The target was an SRPBCC family protein from Deinococcus.

Target sequence: MNGRFGPLDGGYALAAAWTGQEFQGRIGSFLNGMDVRIGATPTGLTGRVGGVSFGFDVEAEVAGTRMQGRLGSYLDGTDFVLEFTPEGAAGRIGGVLDGQDMTLQLYAGEVRGRLGGVTQGWDVRMDLGAVPFPLAALLAVCAHRVQTESQRAAQDARRQG

Starting minibinder sequence: MKEEEKKQLEAVKKKIEEYAKEIPEGEDKEKYLKLSKRALELLKRIAESGDSFNFNFLVSFFPIFYNNPESLKKFVKIAEEILEEEEKKQ

Structure prediction before any mutation:
């Protein structure tokens, strides 16, 4: 699969493949992106975005047509939920008060959507190829967290500098 | 059952057969084949019920879970939950 999260200027390229055992991908450029590795477990999906020192863990469970999980540590993580429908997926990342909406539309192997709400969010586009849609949806959720972590880091650097 | 759904079930069956060849003969292989037979049965029942959405949803998850016996148990549980929900509508 190949896609993009966010604007041409400042967004993230998305690339991934399903190897038959592991979902392997990248969020961002060849030089400045983050690798993604997600696999199946008896309880659902588990993996990581980024390396050992930087990045975040990914955990997700599936029940019925719902995927729910957590991105990041127990101290610094964010919960998410996705409900799958015939036309795609919809859900939320974060808490009831400070959470953000996510919507994805699936048509003919192409995904289009928006993560982070109607006014503040970014658009996503993905051509799935052989990648299962639920994994592509999870990749989009991960890309949103990469965006929000990057924005928070940039804000912190400005205040200090 | 739609012709496309029959083709998707054959693809699922092929993945099961390919993976099963990698499992040594014994109890583990027997457990896997029993779980995979159950999974195929559930998929067929969902397809025959006319629930195209849930059939396509489950088929999309199958490549993620089929090559680990414990994960295949999770797939079977998801399929059973979906069928249970369908039966409540009746």

All structures and effects here were computed, not measured, with each effect reflecting how a model rated the predicted interface.

The first design carried p.Phe53Ile + p.Asn67Leu. Phe53, on the binder's third helix, had rested against target Thr65, Phe84, Thr85 and Pro86, while the loop residue Asn67 had hydrogen-bonded to the backbone of target Gly20. The pair ranked lower than the start, and the model could not place the binder reliably. Isoleucine lacks a broad ring and leucine cannot form side-chain hydrogen bonds, so either loss may have mattered.

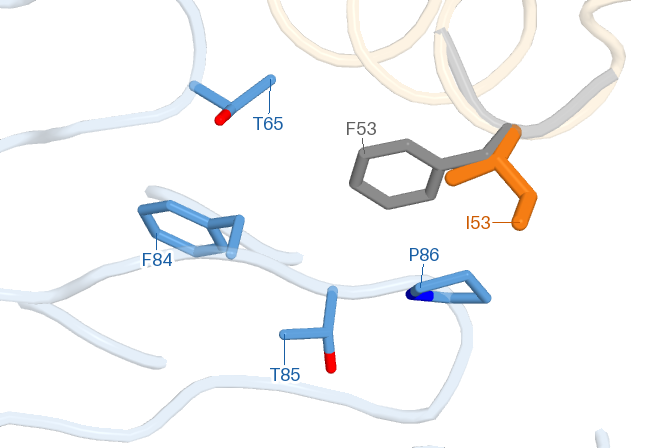
The change p.Phe53Ile beside target Thr65, Phe84, Thr85 and Pro86, with the old side chain gray, the new one orange and target residues blue. Dashes in these pictures mark polar contacts in a single prediction; the text follows the consensus of the predictions, so the two can differ.

Next came p.Phe65Met + p.Glu81Ile. Binder Phe65, on the third helix, had touched target Ala40, and Glu81, on the fourth, had hydrogen-bonded to the backbone of target Gly64. Together the changes were predicted to be deleterious. No dependable complex emerged, and the cost of trading a rigid ring for a flexible chain could not be separated from that of removing a polar group.

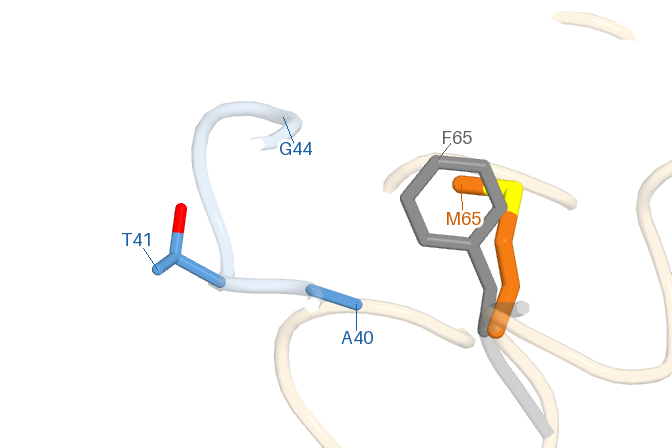
The change p.Phe65Met near target Ala40, Thr41 and Gly44.

The change p.Phe61Arg replaced a third-helix ring that had nestled against target Val62, Met67 and Pro134. By the model, this design was less likely to bind. Its position was uncertain, but those nonpolar neighbours probably offered little compensation for burying a charge.

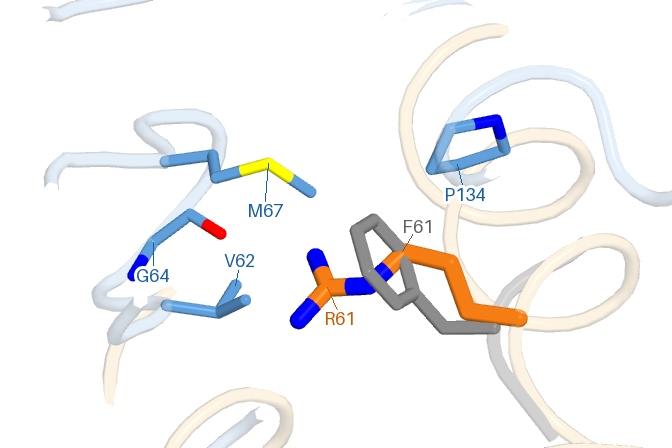
The change p.Phe61Arg among target Val62, Met67 and Pro134.

In p.Phe53Trp + p.Ile64Thr, one change enlarged the ring lying on target Thr65 and Phe84 to Pro86, and the other replaced a third-helix isoleucine that had touched target Pro132 and Leu135. The design ranked below the start. Its contacts could not be trusted; tryptophan's bulk or threonine's polarity beside a hydrophobic patch could each have been responsible.

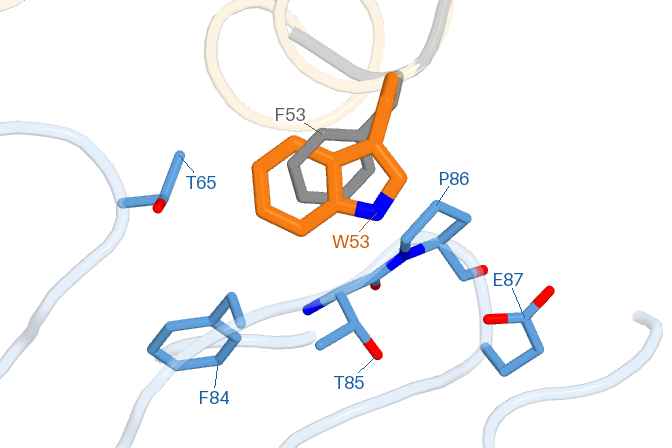
The change p.Phe53Trp with target Thr65 and Phe84 to Glu87.

On the fourth helix, p.Ile82Met altered a residue that had leaned on target Gly64 and Thr65. The prediction was deleterious, with no clear binding arrangement. A long, flexible side chain may have suited this target loop less than a compact, branched one.

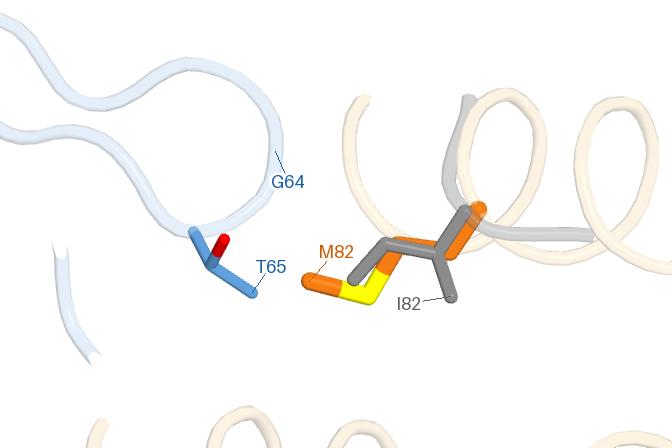
The change p.Ile82Met beside target Gly64 and Thr65.

With p.Phe53Ala, the side chain covering target Thr65, Phe84, Thr85 and Pro86 was cut to a methyl group. This design ranked lower than the start. The model found no convincing placement, plausibly because alanine could not span the surface that the ring had covered.

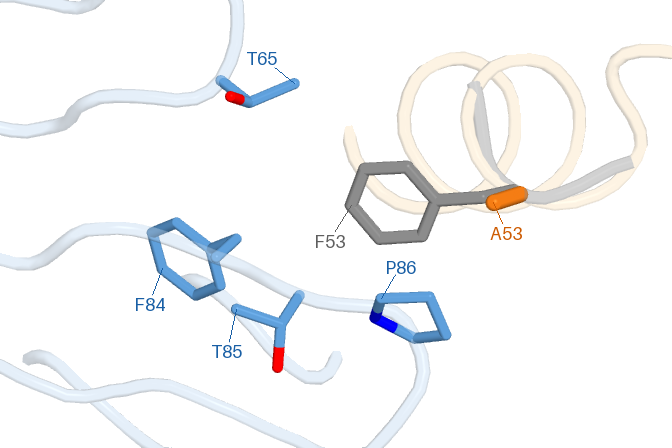
The change p.Phe53Ala facing target Thr65 and Phe84 to Pro86.

The change p.Pro63Leu replaced a third-helix proline that had sat against target Trp18. It was predicted to be deleterious and left the complex poorly defined. A larger hydrophobic side chain was apparently no substitute for proline's compact ring.

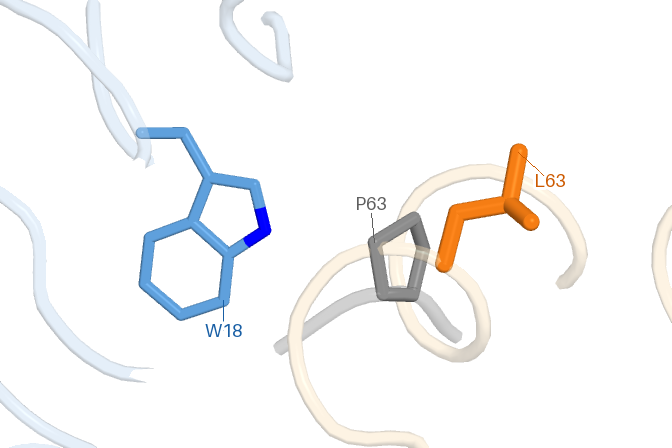
The change p.Pro63Leu next to target Trp18.

Another design, p.Phe53Thr, put a small polar residue where phenylalanine had met target Thr65 and Phe84 to Pro86. The model judged it less likely to bind than the start. No reliable contacts could be read, but a hydroxyl group seemed unable to make up for lost aromatic packing.

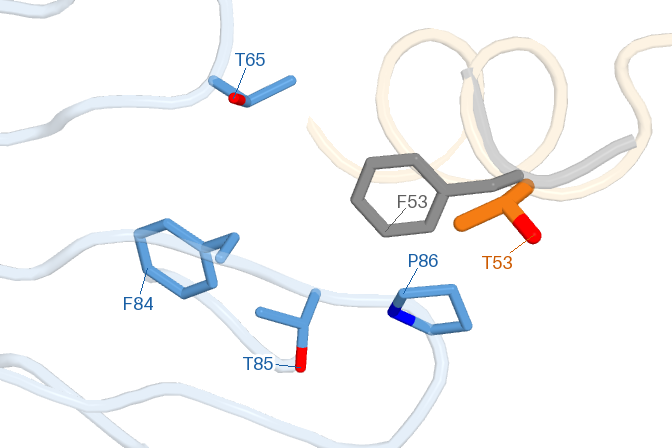
The change p.Phe53Thr near target Thr65 and Phe84 to Pro86.

One helical turn along, p.Phe57Ile removed a ring that had contacted target Thr65 and Phe84. The design ranked lower, and its placement was unresolved. Isoleucine branches close to the backbone and may have fitted this helical site awkwardly. The start remained the best design so far.

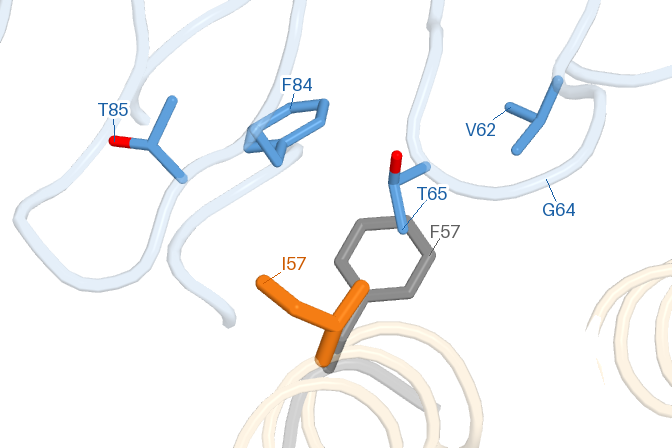
The change p.Phe57Ile with target Val62, Gly64, Thr65, Phe84 and Thr85.

The change p.Pro63Glu put an acidic residue in place of the proline touching target Trp18. It ranked far higher than the start and was carried forward. Glu63 hydrogen-bonded to target Trp18 through its own backbone. Replacing proline frees a backbone NH and relaxes local geometry, which may have helped, but leucine would have done that too. Glutamate's side chain therefore probably contributed, perhaps by better tolerating exposure to water.

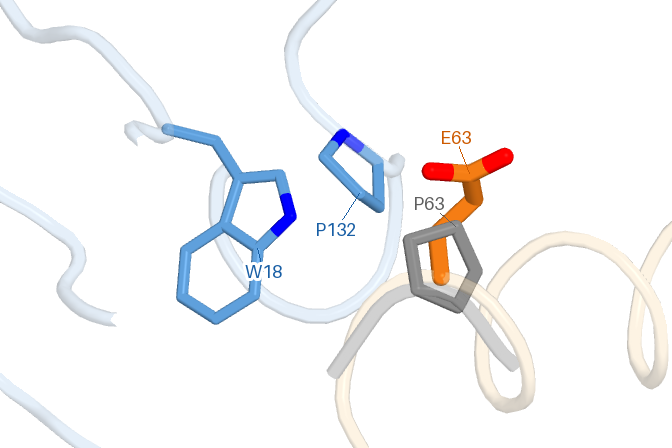
The change p.Pro63Glu beside target Trp18 and Pro132.

Onto that design went p.Asn67Gln + p.Ile82Val. Asn67 had bonded to the backbone of target Gly20, and Ile82 had touched target Gly64 and Thr65. The combination was predicted to be strongly beneficial and became the best design so far. Gln67 lay against target Gly20 and used its backbone to hydrogen-bond to target Gln21, Val82 kept the contact with target Gly64, and binder Lys74 gained one with target Pro42. A longer amide and a smaller branched residue may have let the binder settle more closely, though neither change was tested alone.

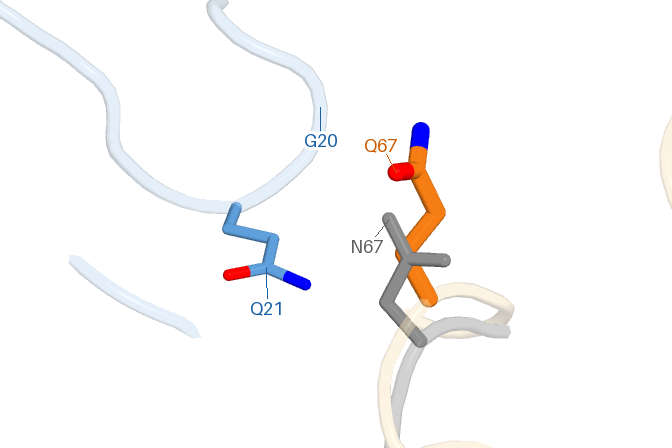
The change p.Asn67Gln beside target Gly20 and Gln21.

The following design added p.Phe53Ile + p.Ile78Phe. Phe53 had still covered target Thr65 and Phe84 to Pro86, while Ile78, on the fourth helix, had met target Val62. It ranked far below the best design so far, without a trustworthy complex. Losing the ring at binder position 53 was a plausible cause, but a new ring at 78 might also have crowded the interface.

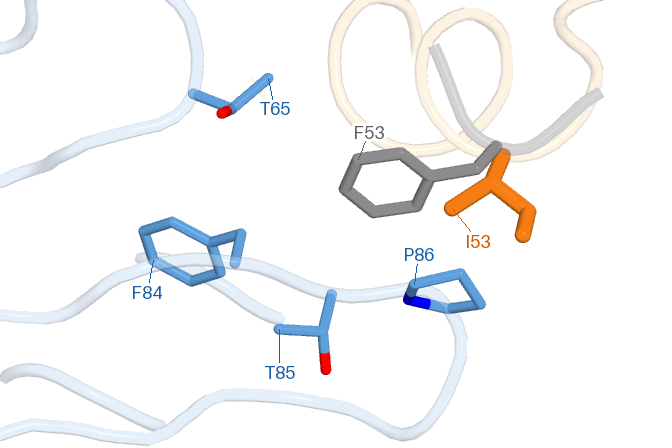
The change p.Phe53Ile facing target Thr65 and Phe84 to Pro86.

With p.Phe57Asn, a small amide replaced the ring that by then lay against target Gly64, Thr65 and Phe84. By the model, the design was more likely to bind, and the change was kept. Asn57 only grazed target Thr65 and Phe84; binder Ile78 gained contact with target Gly64, while binder Phe61 lost target Met67. These contacts did not readily explain the gain. Since isoleucine had ranked lower here, albeit in the starting design, small size or polarity may have mattered more than simply removing the ring.

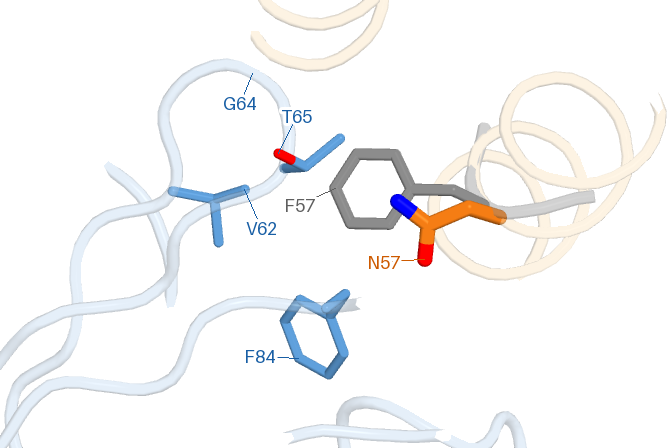
The change p.Phe57Asn with target Val62, Gly64, Thr65 and Phe84.

The change p.Ser71Ala removed a hydroxyl from a fourth-helix residue that had only brushed target Ala40, Thr41 and Pro42. It was predicted to be neutral and was not retained. Ala71 settled against target Ala40 and Thr41, and binder Asn68 gained a hydrogen bond to the backbone of target Ala40, but binder Lys74 lost target Pro42. The gains and the loss may have cancelled.

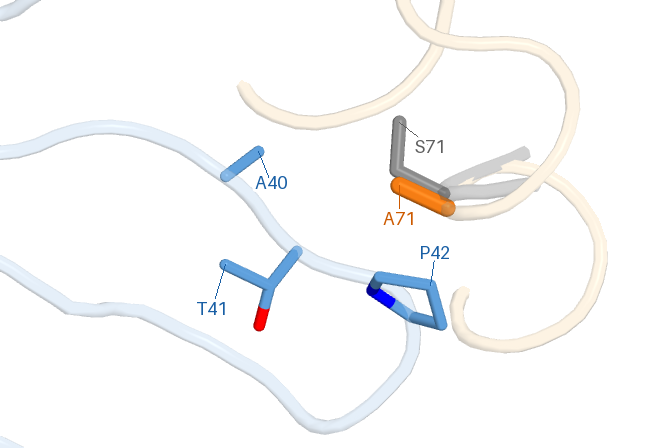
The change p.Ser71Ala near target Ala40, Thr41 and Pro42.

Then p.Phe53Trp was tried alone, enlarging the ring on target Thr65, Phe84, Thr85 and Pro86. This design ranked far lower than the best design so far. Trp53 kept those neighbours and added a hydrogen bond to the backbone of target Thr85. Elsewhere, binder Phe65 reached target Val62, binder Ser71 bonded to the backbone of target Thr41, and binder Gln67 bonded to target Gln21 through its side chain instead of its backbone. Binder Lys74 lost target Pro42 and Thr43. The larger ring may have shifted the whole binder into a poorer fit despite the new contacts.

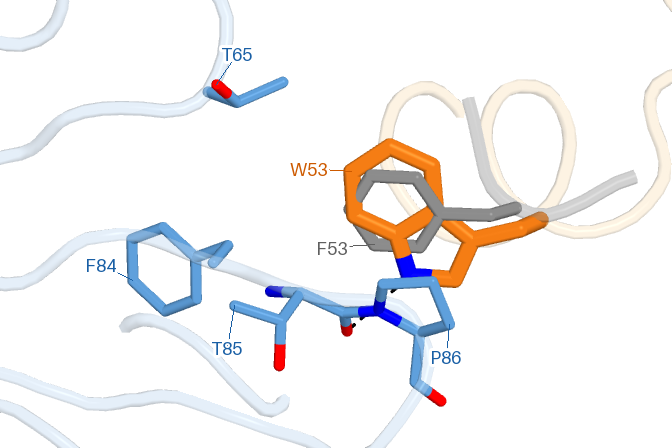
The change p.Phe53Trp beside target Thr65 and Phe84 to Pro86.

In p.Glu81Tyr, the residue replaced had touched target Ala63 and hydrogen-bonded to the backbone of target Gly64. The ranking was essentially unchanged, so glutamate stayed. Tyr81 rested on target Gly64 without that bond, and binder Ser71 gained contact with target Ala40 and Thr41. New packing perhaps offset the lost polar interaction.

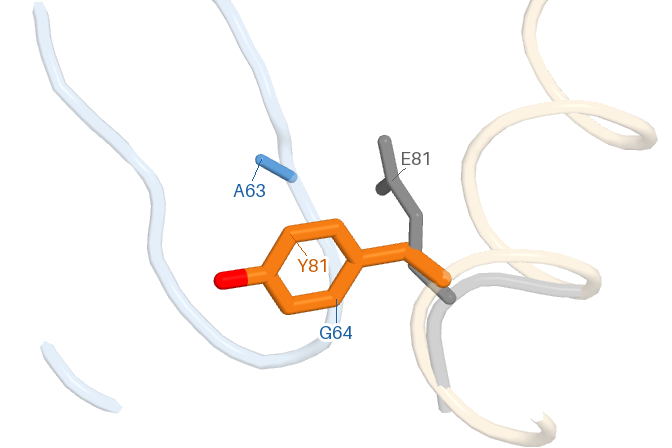
The change p.Glu81Tyr next to target Ala63 and Gly64.

The change p.Phe65Asp put a short acid in place of the binder ring lying on target Ala40 and Gly44. It was predicted to be strongly deleterious, and the model no longer settled on a binding arrangement. Aspartate probably both removed hydrophobic cover and brought a charge against a surface with nothing to balance it.

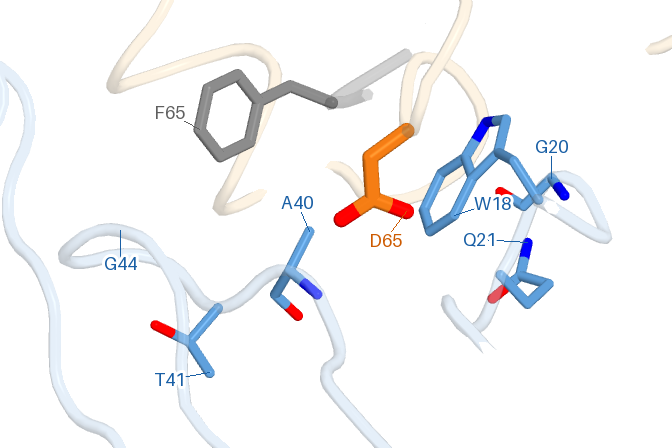
The change p.Phe65Asp with target Trp18, Gly20, Gln21, Ala40, Thr41 and Gly44.

The best design overall carried p.Phe57Asn + p.Pro63Glu + p.Asn67Gln + p.Ile82Val. It ranked far higher than the start, and its interface was predicted with confidence.

Final sequence: MKEEEKKQLEAVKKKIEEYAKEIPEGEDKEKYLKLSKRALELLKRIAESGDSFNFNNLVSFFEIFYQNPESLKKFVKIAEEVLEEEEKKQ

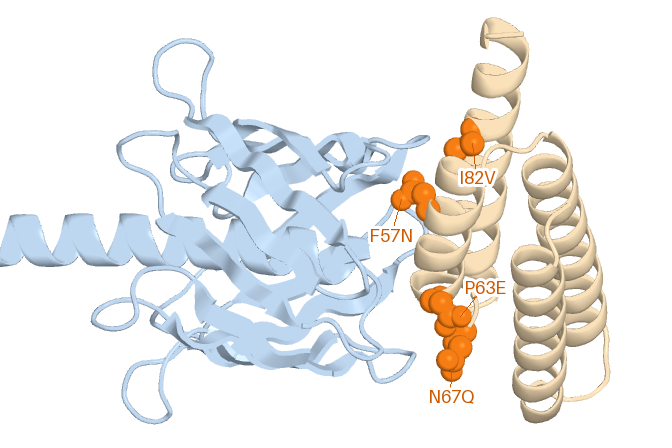
The final complex, with the target pale blue, the binder pale orange and side chains that differ from the start as orange spheres.

Against this target, the predictions favored a hydrophobic core on the binder's third helix: Phe53 on target Thr65 and Phe84 to Pro86, Phe61 on target Val62, Phe84 and Pro134, Ile64 on target Trp18, Pro132, Pro134 and Leu135, and Phe65 on target Ala40 and Gly44. On the fourth helix, Glu70 and Lys74 met target Pro42, while Lys74, Ile78, Glu81 and Val82 lined target Val62 to Gly64.

Around that core, the model preferred polar residues: asparagine at binder position 57, glutamate at 63 and glutamine at 67, the last supported only together with a compact valine at 82. Alanine at 71 and tyrosine at 81 were tolerated without benefit. The predictions argued against charges in place of binder Phe61 or Phe65, against isoleucine at 57, leucine at 63 and methionine at 82, and against replacing Phe53, where every design with a smaller or larger side chain ranked lower.